The target was a zinc finger DksA/TraR C4-type domain-containing protein from Microbacteriaceae: MTGIAERATTTTSLTARQLTALRVHLVSDRERTDGVITQLIGEMDAFVSARRDTSTDDEHDPEGPTLAFERSQSEAMLSQARQHLRDIDGALLRMDEGRYGRCTSCTGEIALGRLQARPQSPLCISCAGRLR

The starting binder was a nanobody (VHH) of 124 residues: QVQLQESGGGLVQPGSSLRLSCAASGFTFSTSSMHWVRQAPGKGPEWVSSISSYGSYTNYATSVKGRFSISRDNPSKTLYLQMNSLRPEDSAVYYCARRRDTSVIIDSLSDAYRGQGTQVTVSS

Predicted starting complex, target first:
């Protein structure tokens, strides 16, 4: 008995229905994450514009330290949002290529519960725990 | 290979409206947030507005909020800026810009992908 096995090269226990639901989750989260990035860029651009247009006494500018702190927090949040966006895009690419649901490090299946909570995750819980 | 072409500027009276367009090519427009930046003579670049990749989120500089509206049409790879209630202080060259992945864009005409710009002049 011989069969044709060209397109069934990467099989997971995920059903088509589960994959569709996870894709919907990823797409929705992607737009939300892009919105966060858009807001943060606007806030950081406003800080830069305010400093460029301001002639201030640097020794006693009561808002200087507050602006620097807020910019530092915005940069950290932007970095986190950009990483999240990359993880989402990676997950969507793996779905398109038929590789979604397998850990990119050990090739083991990622538990469904982990994917339902973090559909963007490229790693199983064991491999994720080893990265420090 | 990124190309951006702004159009729609002109000389108008205060209180007038203009609609700017930006034709984009050489990148995946539908997955890129887009921005409008303007530069008046003798001044540094000023961020005007941003829009998310799918268009669900927008943001504006306080000087233009309530008067300007950013939009996009992803199938035609076109970004728009509707400018209403124009004032003399809105006179500038307007650029559409695509941010670079590594940093904030605001003083970043040298660091962002942008077109040659379109002149908007508001004068009586």

The site was a largely helical surface, taking in target residues from R30 to V48 and a second stretch from R71 to R86. At the start, the binder's CDR2 loop lay against target E31 and D34, its framework residue W47 rested on target G42 and D45, and its CDR3 loop came near target R82. Residues are numbered sequentially along each chain, not by an antibody scheme.

All structures and changes in binding described here were predicted rather than measured. Each variant was made from the best design so far, called the reference, and ranked against it.

## Variant 1: positions 59 and 99

Two binder mutations came together, N to H at position 59 in CDR2 and R to L at position 99 in CDR3. N59 had only grazed target T38, Q39 and G42, while R99 had sat near the like charge of target R82.

The variant ranked far better and became the reference. In a shifted pose, H59 lay against target T38 and Q39, hydrogen-bonding to T38 and to the backbone of G35 and Q39, and L99 met target I41. Binder S50 also gained contact with target T38, and binder S103 a backbone hydrogen bond to target R82. Both a fuller polar fit and relief of charge repulsion plausibly helped, though this variant could not separate them.

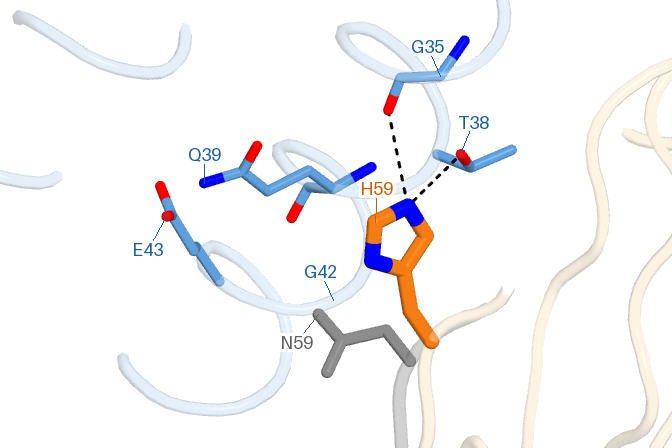
N to H at position 59, with the old side chain in gray, the new one in orange, and target G35, T38, Q39, G42 and E43 in blue. Each close-up shows one of several predicted models, with close polar atoms joined by dashes; the description keeps to bonds found in a majority of the models.

## Variant 2: positions 33 and 103

S to P at position 33 in CDR1 was paired with S to R at position 103 in CDR3. S33 had lightly brushed target D34 and T38, and S103 had made its backbone hydrogen bond to target R82.

This pair ranked far worse. The contacts at both positions persisted, so they did not explain the drop. Proline may have strained CDR1, or arginine may have brought repulsion back near target R82.

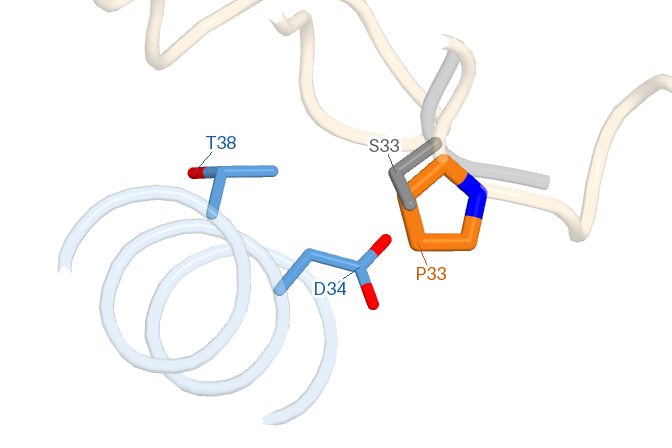
S to P at position 33, beside target D34 and T38.

## Variant 3: positions 54 and 59

Within CDR2, Y to R at position 54 accompanied H to N at position 59. Y54 had leaned on target V27 and E31, with a backbone hydrogen bond to E31, and H59 had bonded to target G35, T38 and Q39.

The result ranked worse, and neither mutation was kept. R54 retained the E31 contacts but not V27, while N59 made only glancing contact. Binder S50 came away from target T38, and binder G55 lost a backbone hydrogen bond to target E31. Losing the histidine's bonds was a likely cost, although the arginine may have contributed.

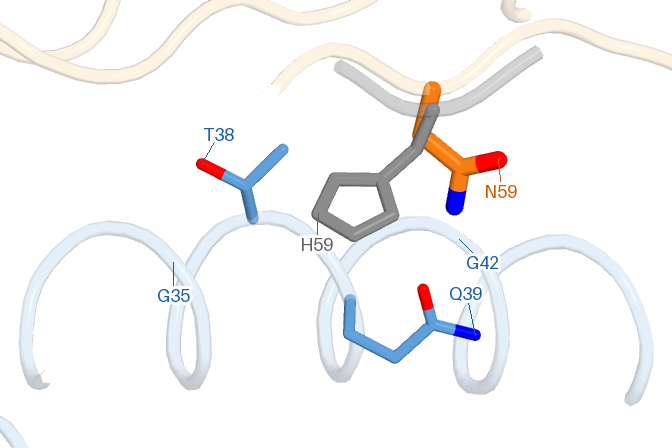
H to N at position 59, with target G35, T38, Q39 and G42.

## Variant 4: position 54

A single mutation, Y to E at position 54, replaced the ring that had rested on target V27 and E31.

It ranked worse than the reference. The binder took a different pose, in which E54 had no lasting contact with the target. A negative side chain was probably unwelcome so near the acidic target residues E31 and D34.

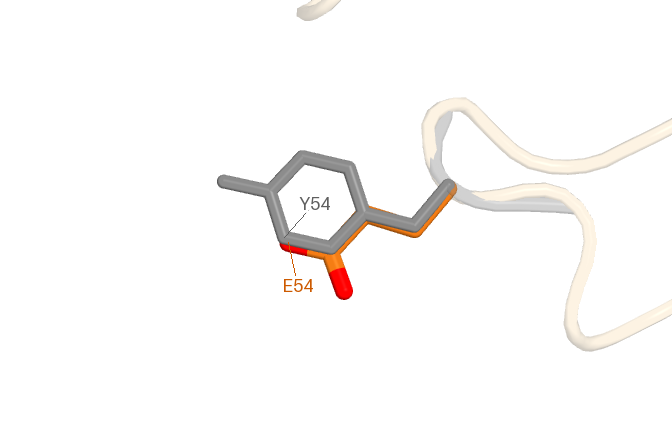
Y to E at position 54, with the old binder laid onto the new pose and no target residue close enough to draw.

## Variant 5: position 54

Y to L at position 54 exchanged the same tyrosine, lying on target V27 and E31, for a smaller, nonpolar residue.

Leucine ranked better and was carried forward. L54 kept the packing and the backbone hydrogen bond to target E31, but no longer reached V27. No added contact accounted for the gain. One reading is that a compact, uncharged side chain sat more comfortably along the carbon portion of the glutamate.

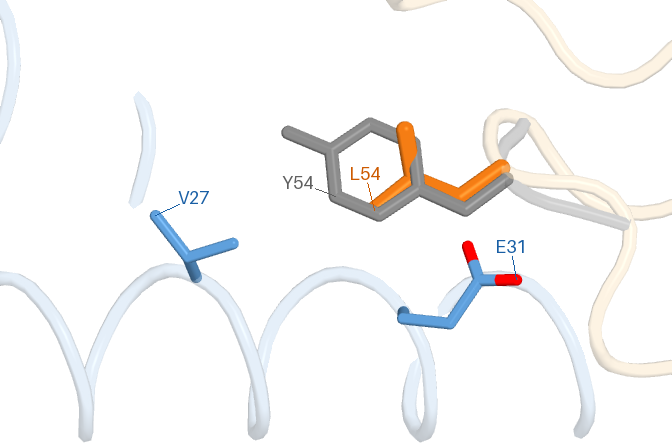
Y to L at position 54, next to target V27 and E31.

## Variant 6: position 50

At the start of CDR2, S to R at position 50 altered a small residue that had been tucked against target T38.

The variant ranked far worse, and no binding arrangement could be predicted with confidence. There were therefore no new contacts to interpret, but a long, charged arginine probably could not fit where serine had met the helix.

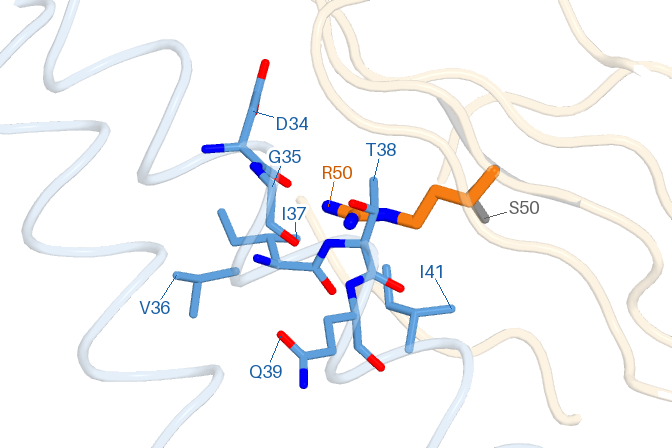
S to R at position 50, laid onto the earlier design's pose, with target residues including D34, T38 and I41.

## Variant 7: position 55

G to Y at position 55 put an aromatic side chain on a CDR2 residue that had formed a backbone hydrogen bond with target E31.

Its ranking was far worse, and the binder's placement became uncertain. Glycine takes up little room and allows backbone angles that other residues resist, so tyrosine may have crowded the site or distorted the turn.

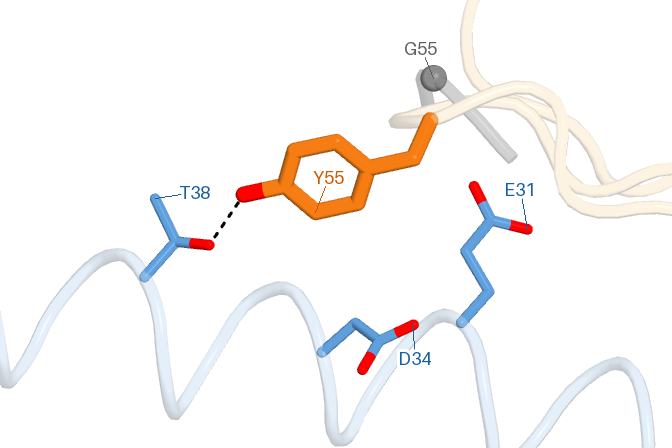
G to Y at position 55, with target E31, D34 and T38.

## Variant 8: position 105

In CDR3, I to T at position 105 changed a residue that had made only marginal contact with target M44 and V48.

This variant ranked better and took over as the reference. T105 itself merely skimmed target M44, E75 and L78, but its neighbors rearranged. Binder V104 moved from target M44 to S79, binder I106 gained a backbone hydrogen bond to target E75, and binder L109 settled on target I41. The benefit seemed indirect, with the smaller, more polar threonine perhaps letting the loop lie differently.

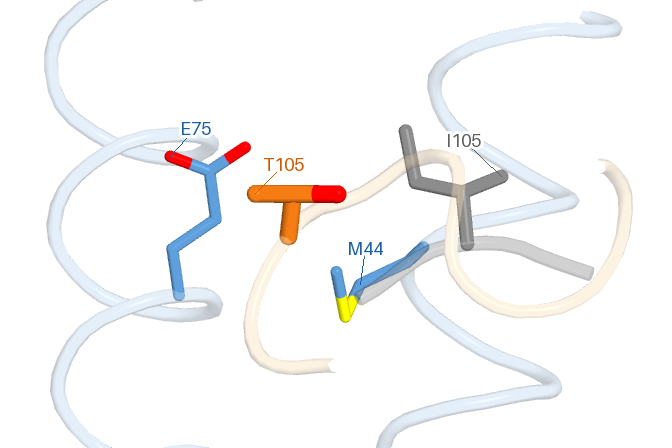
I to T at position 105, with the old binder laid onto the new pose, near target M44 and E75.

## Variant 9: position 104

V to T at position 104 swapped a methyl group for a hydroxyl on the CDR3 side chain that had touched target S79.

The ranking was about the same, so the reference stayed. T104 had no stable target contact, and the backbone hydrogen bond between binder I106 and target E75 disappeared. Both lost contacts had arrived with variant 8, which suggested that neither was the main source of that gain.

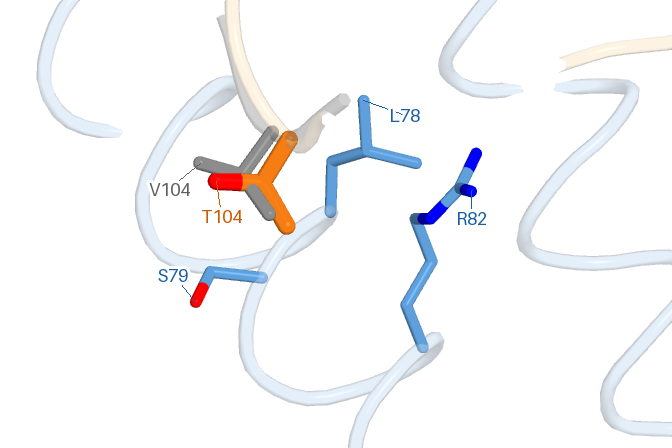
V to T at position 104, with target L78, S79 and R82.

## Variant 10: position 108

Further along CDR3, S to N at position 108 enlarged a residue that had scarcely reached target I41 and L78.

The variant ranked roughly level with the reference and was not adopted. N108 held no steady contact. Binder D107 gained a salt bridge to target R52, and binder I106 traded target V48 for I41. Meanwhile, binder R100 lost its backbone hydrogen bond to target R82, and binder V104 left target S79. These changes may have offset one another, or each may have mattered little.

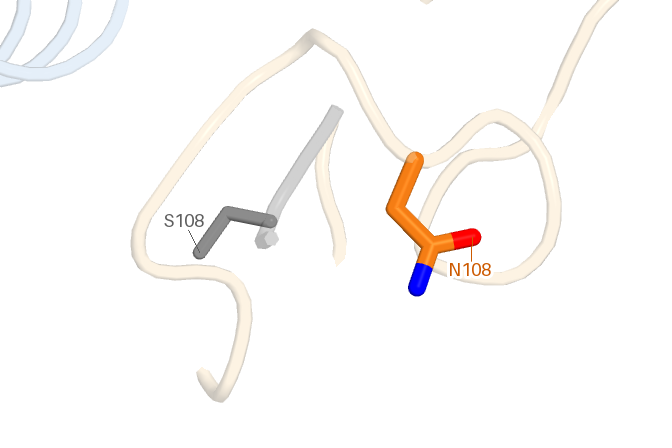
S to N at position 108, with the old binder laid onto the new pose and no target residue near enough to show.

## Variant 11: position 52

S to K at position 52 replaced a CDR2 serine that had hydrogen-bonded to target E31 and nestled against target D34.

Lysine ranked far worse and left the complex without a reliable pose. A positive charge might seem suited to two acidic neighbors, but the likely requirement here was a short hydrogen-bonding group in a tight space.

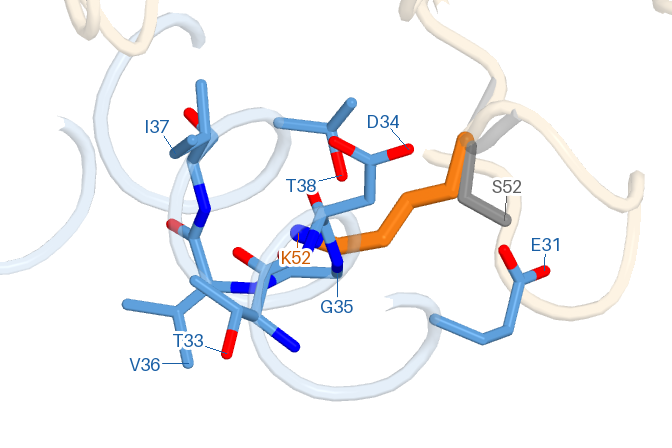
S to K at position 52, laid onto the earlier design's pose, among target residues including E31, D34, G35 and T38.

## Variant 12: position 51

I to S at position 51 shortened a CDR2 residue that had been only faintly in contact with target T38.

The ranking hardly moved, and the reference kept its isoleucine. S51 was just as peripheral. Binder W47 added a backbone hydrogen bond to target D45, and binder H59 added packing on target G35, without evident benefit. This side chain appeared to contribute little to predicted binding.

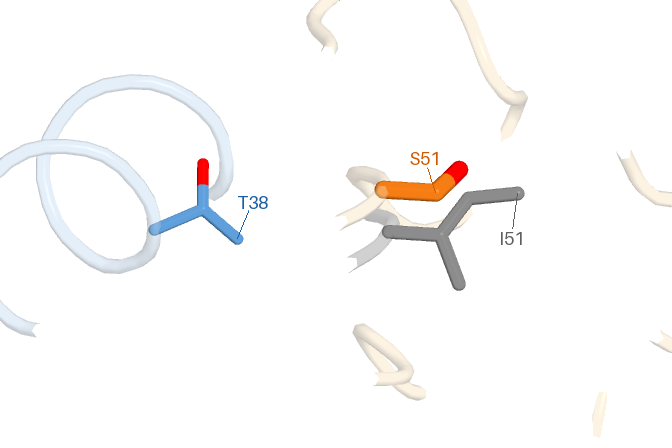
I to S at position 51, beside target T38.

## Variant 13: positions 52 and 106

S to G at position 52 in CDR2 was combined with I to V at position 106 in CDR3. S52 had engaged target E31 and D34. I106 had pressed against target M44, V48 and R71, with a backbone hydrogen bond to E75.

Together they ranked far worse, and no trustworthy pose emerged. Glycine removed a hydrogen-bonding hydroxyl, while valine trimmed a well-packed hydrophobic side chain. Either loss, or both, could have been responsible.

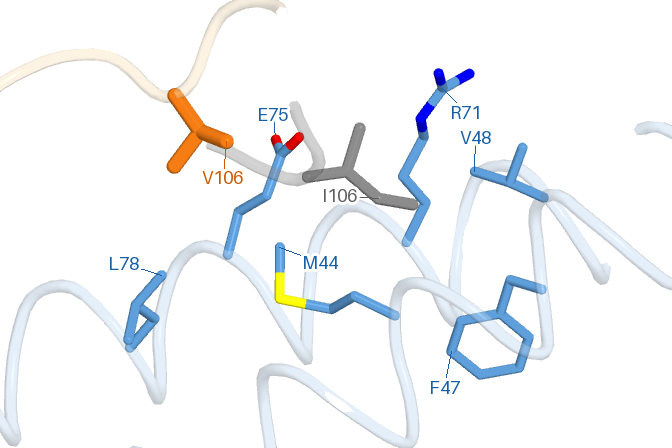
I to V at position 106, laid onto the earlier design's pose, with target M44, F47, V48, R71, E75 and L78.

## Variant 14: position 104

V to W at position 104 placed a large aromatic ring where valine had rested on target S79.

The variant ranked worse. W104 lay against target R82 instead. Since the similarly sized threonine had been tolerated even without the S79 contact, bulk was the more likely problem, perhaps disturbing how CDR3 met R82.

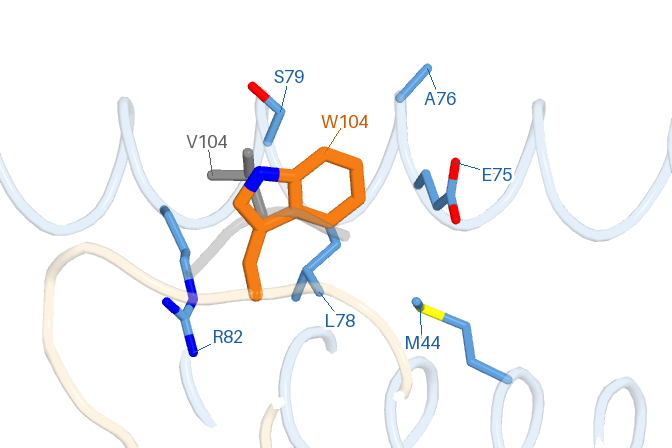
V to W at position 104, with target M44, E75, A76, L78, S79 and R82.

## Variant 15: position 100

R to E at position 100 reversed the charge of a CDR3 residue that had made a backbone hydrogen bond to target R82.

The reversal ranked far worse. The pose shifted, E100 only grazed target R82, binder V104 lost target S79, and binder I106 lost target V48 and R71. Variant 10 had shed several of the same contacts at no clear cost, so those losses were an incomplete explanation. The arginine may have helped hold CDR3 in shape, a role that glutamate next to binder D101 could not fill.

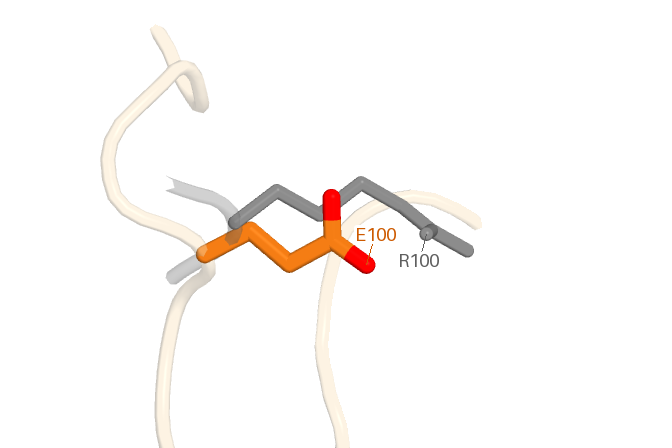
R to E at position 100, with no target residue close enough to appear.

## The resulting design

The best design overall was variant 8: QVQLQESGGGLVQPGSSLRLSCAASGFTFSTSSMHWVRQAPGKGPEWVSSISSLGSYTHYATSVKGRFSISRDNPSKTLYLQMNSLRPEDSAVYYCARLRDTSVTIDSLSDAYRGQGTQVTVSS

It ranked far better than the start and had a confidently predicted interface. It carried N to H at position 59, R to L at position 99, Y to L at position 54 and I to T at position 105.

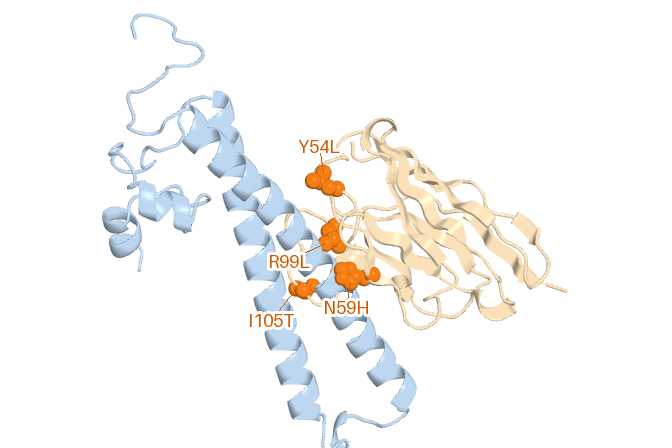
The whole final complex, with the target in pale blue, the binder in pale orange, and side chains that differ from the start as orange spheres.

Against target E31, D34 and T38, the predictions favored a close-fitting CDR2, with small residues at binder positions 50, 52 and 55 and a compact nonpolar one at 54. Binder S53, S56 and Y57 completed this patch and W47 lay alongside it, though none of these was varied. A hydrogen-bonding histidine at 59, facing target T38 and Q39, and a leucine at 99, facing target I41 and R82, were favored as a pair.

In CDR3, the predictions favored arginine at 100, a modest side chain at 104 and threonine at 105. The best design also kept hydrophobic I106 against target M44 and V48, while binder positions 51 and 108 tolerated the mutations tried. The predictions argued against long or bulky residues at 50, 52, 55 and 104, against glutamate at 54 or 100, and against choosing a charge simply because the opposite one lay nearby on the target.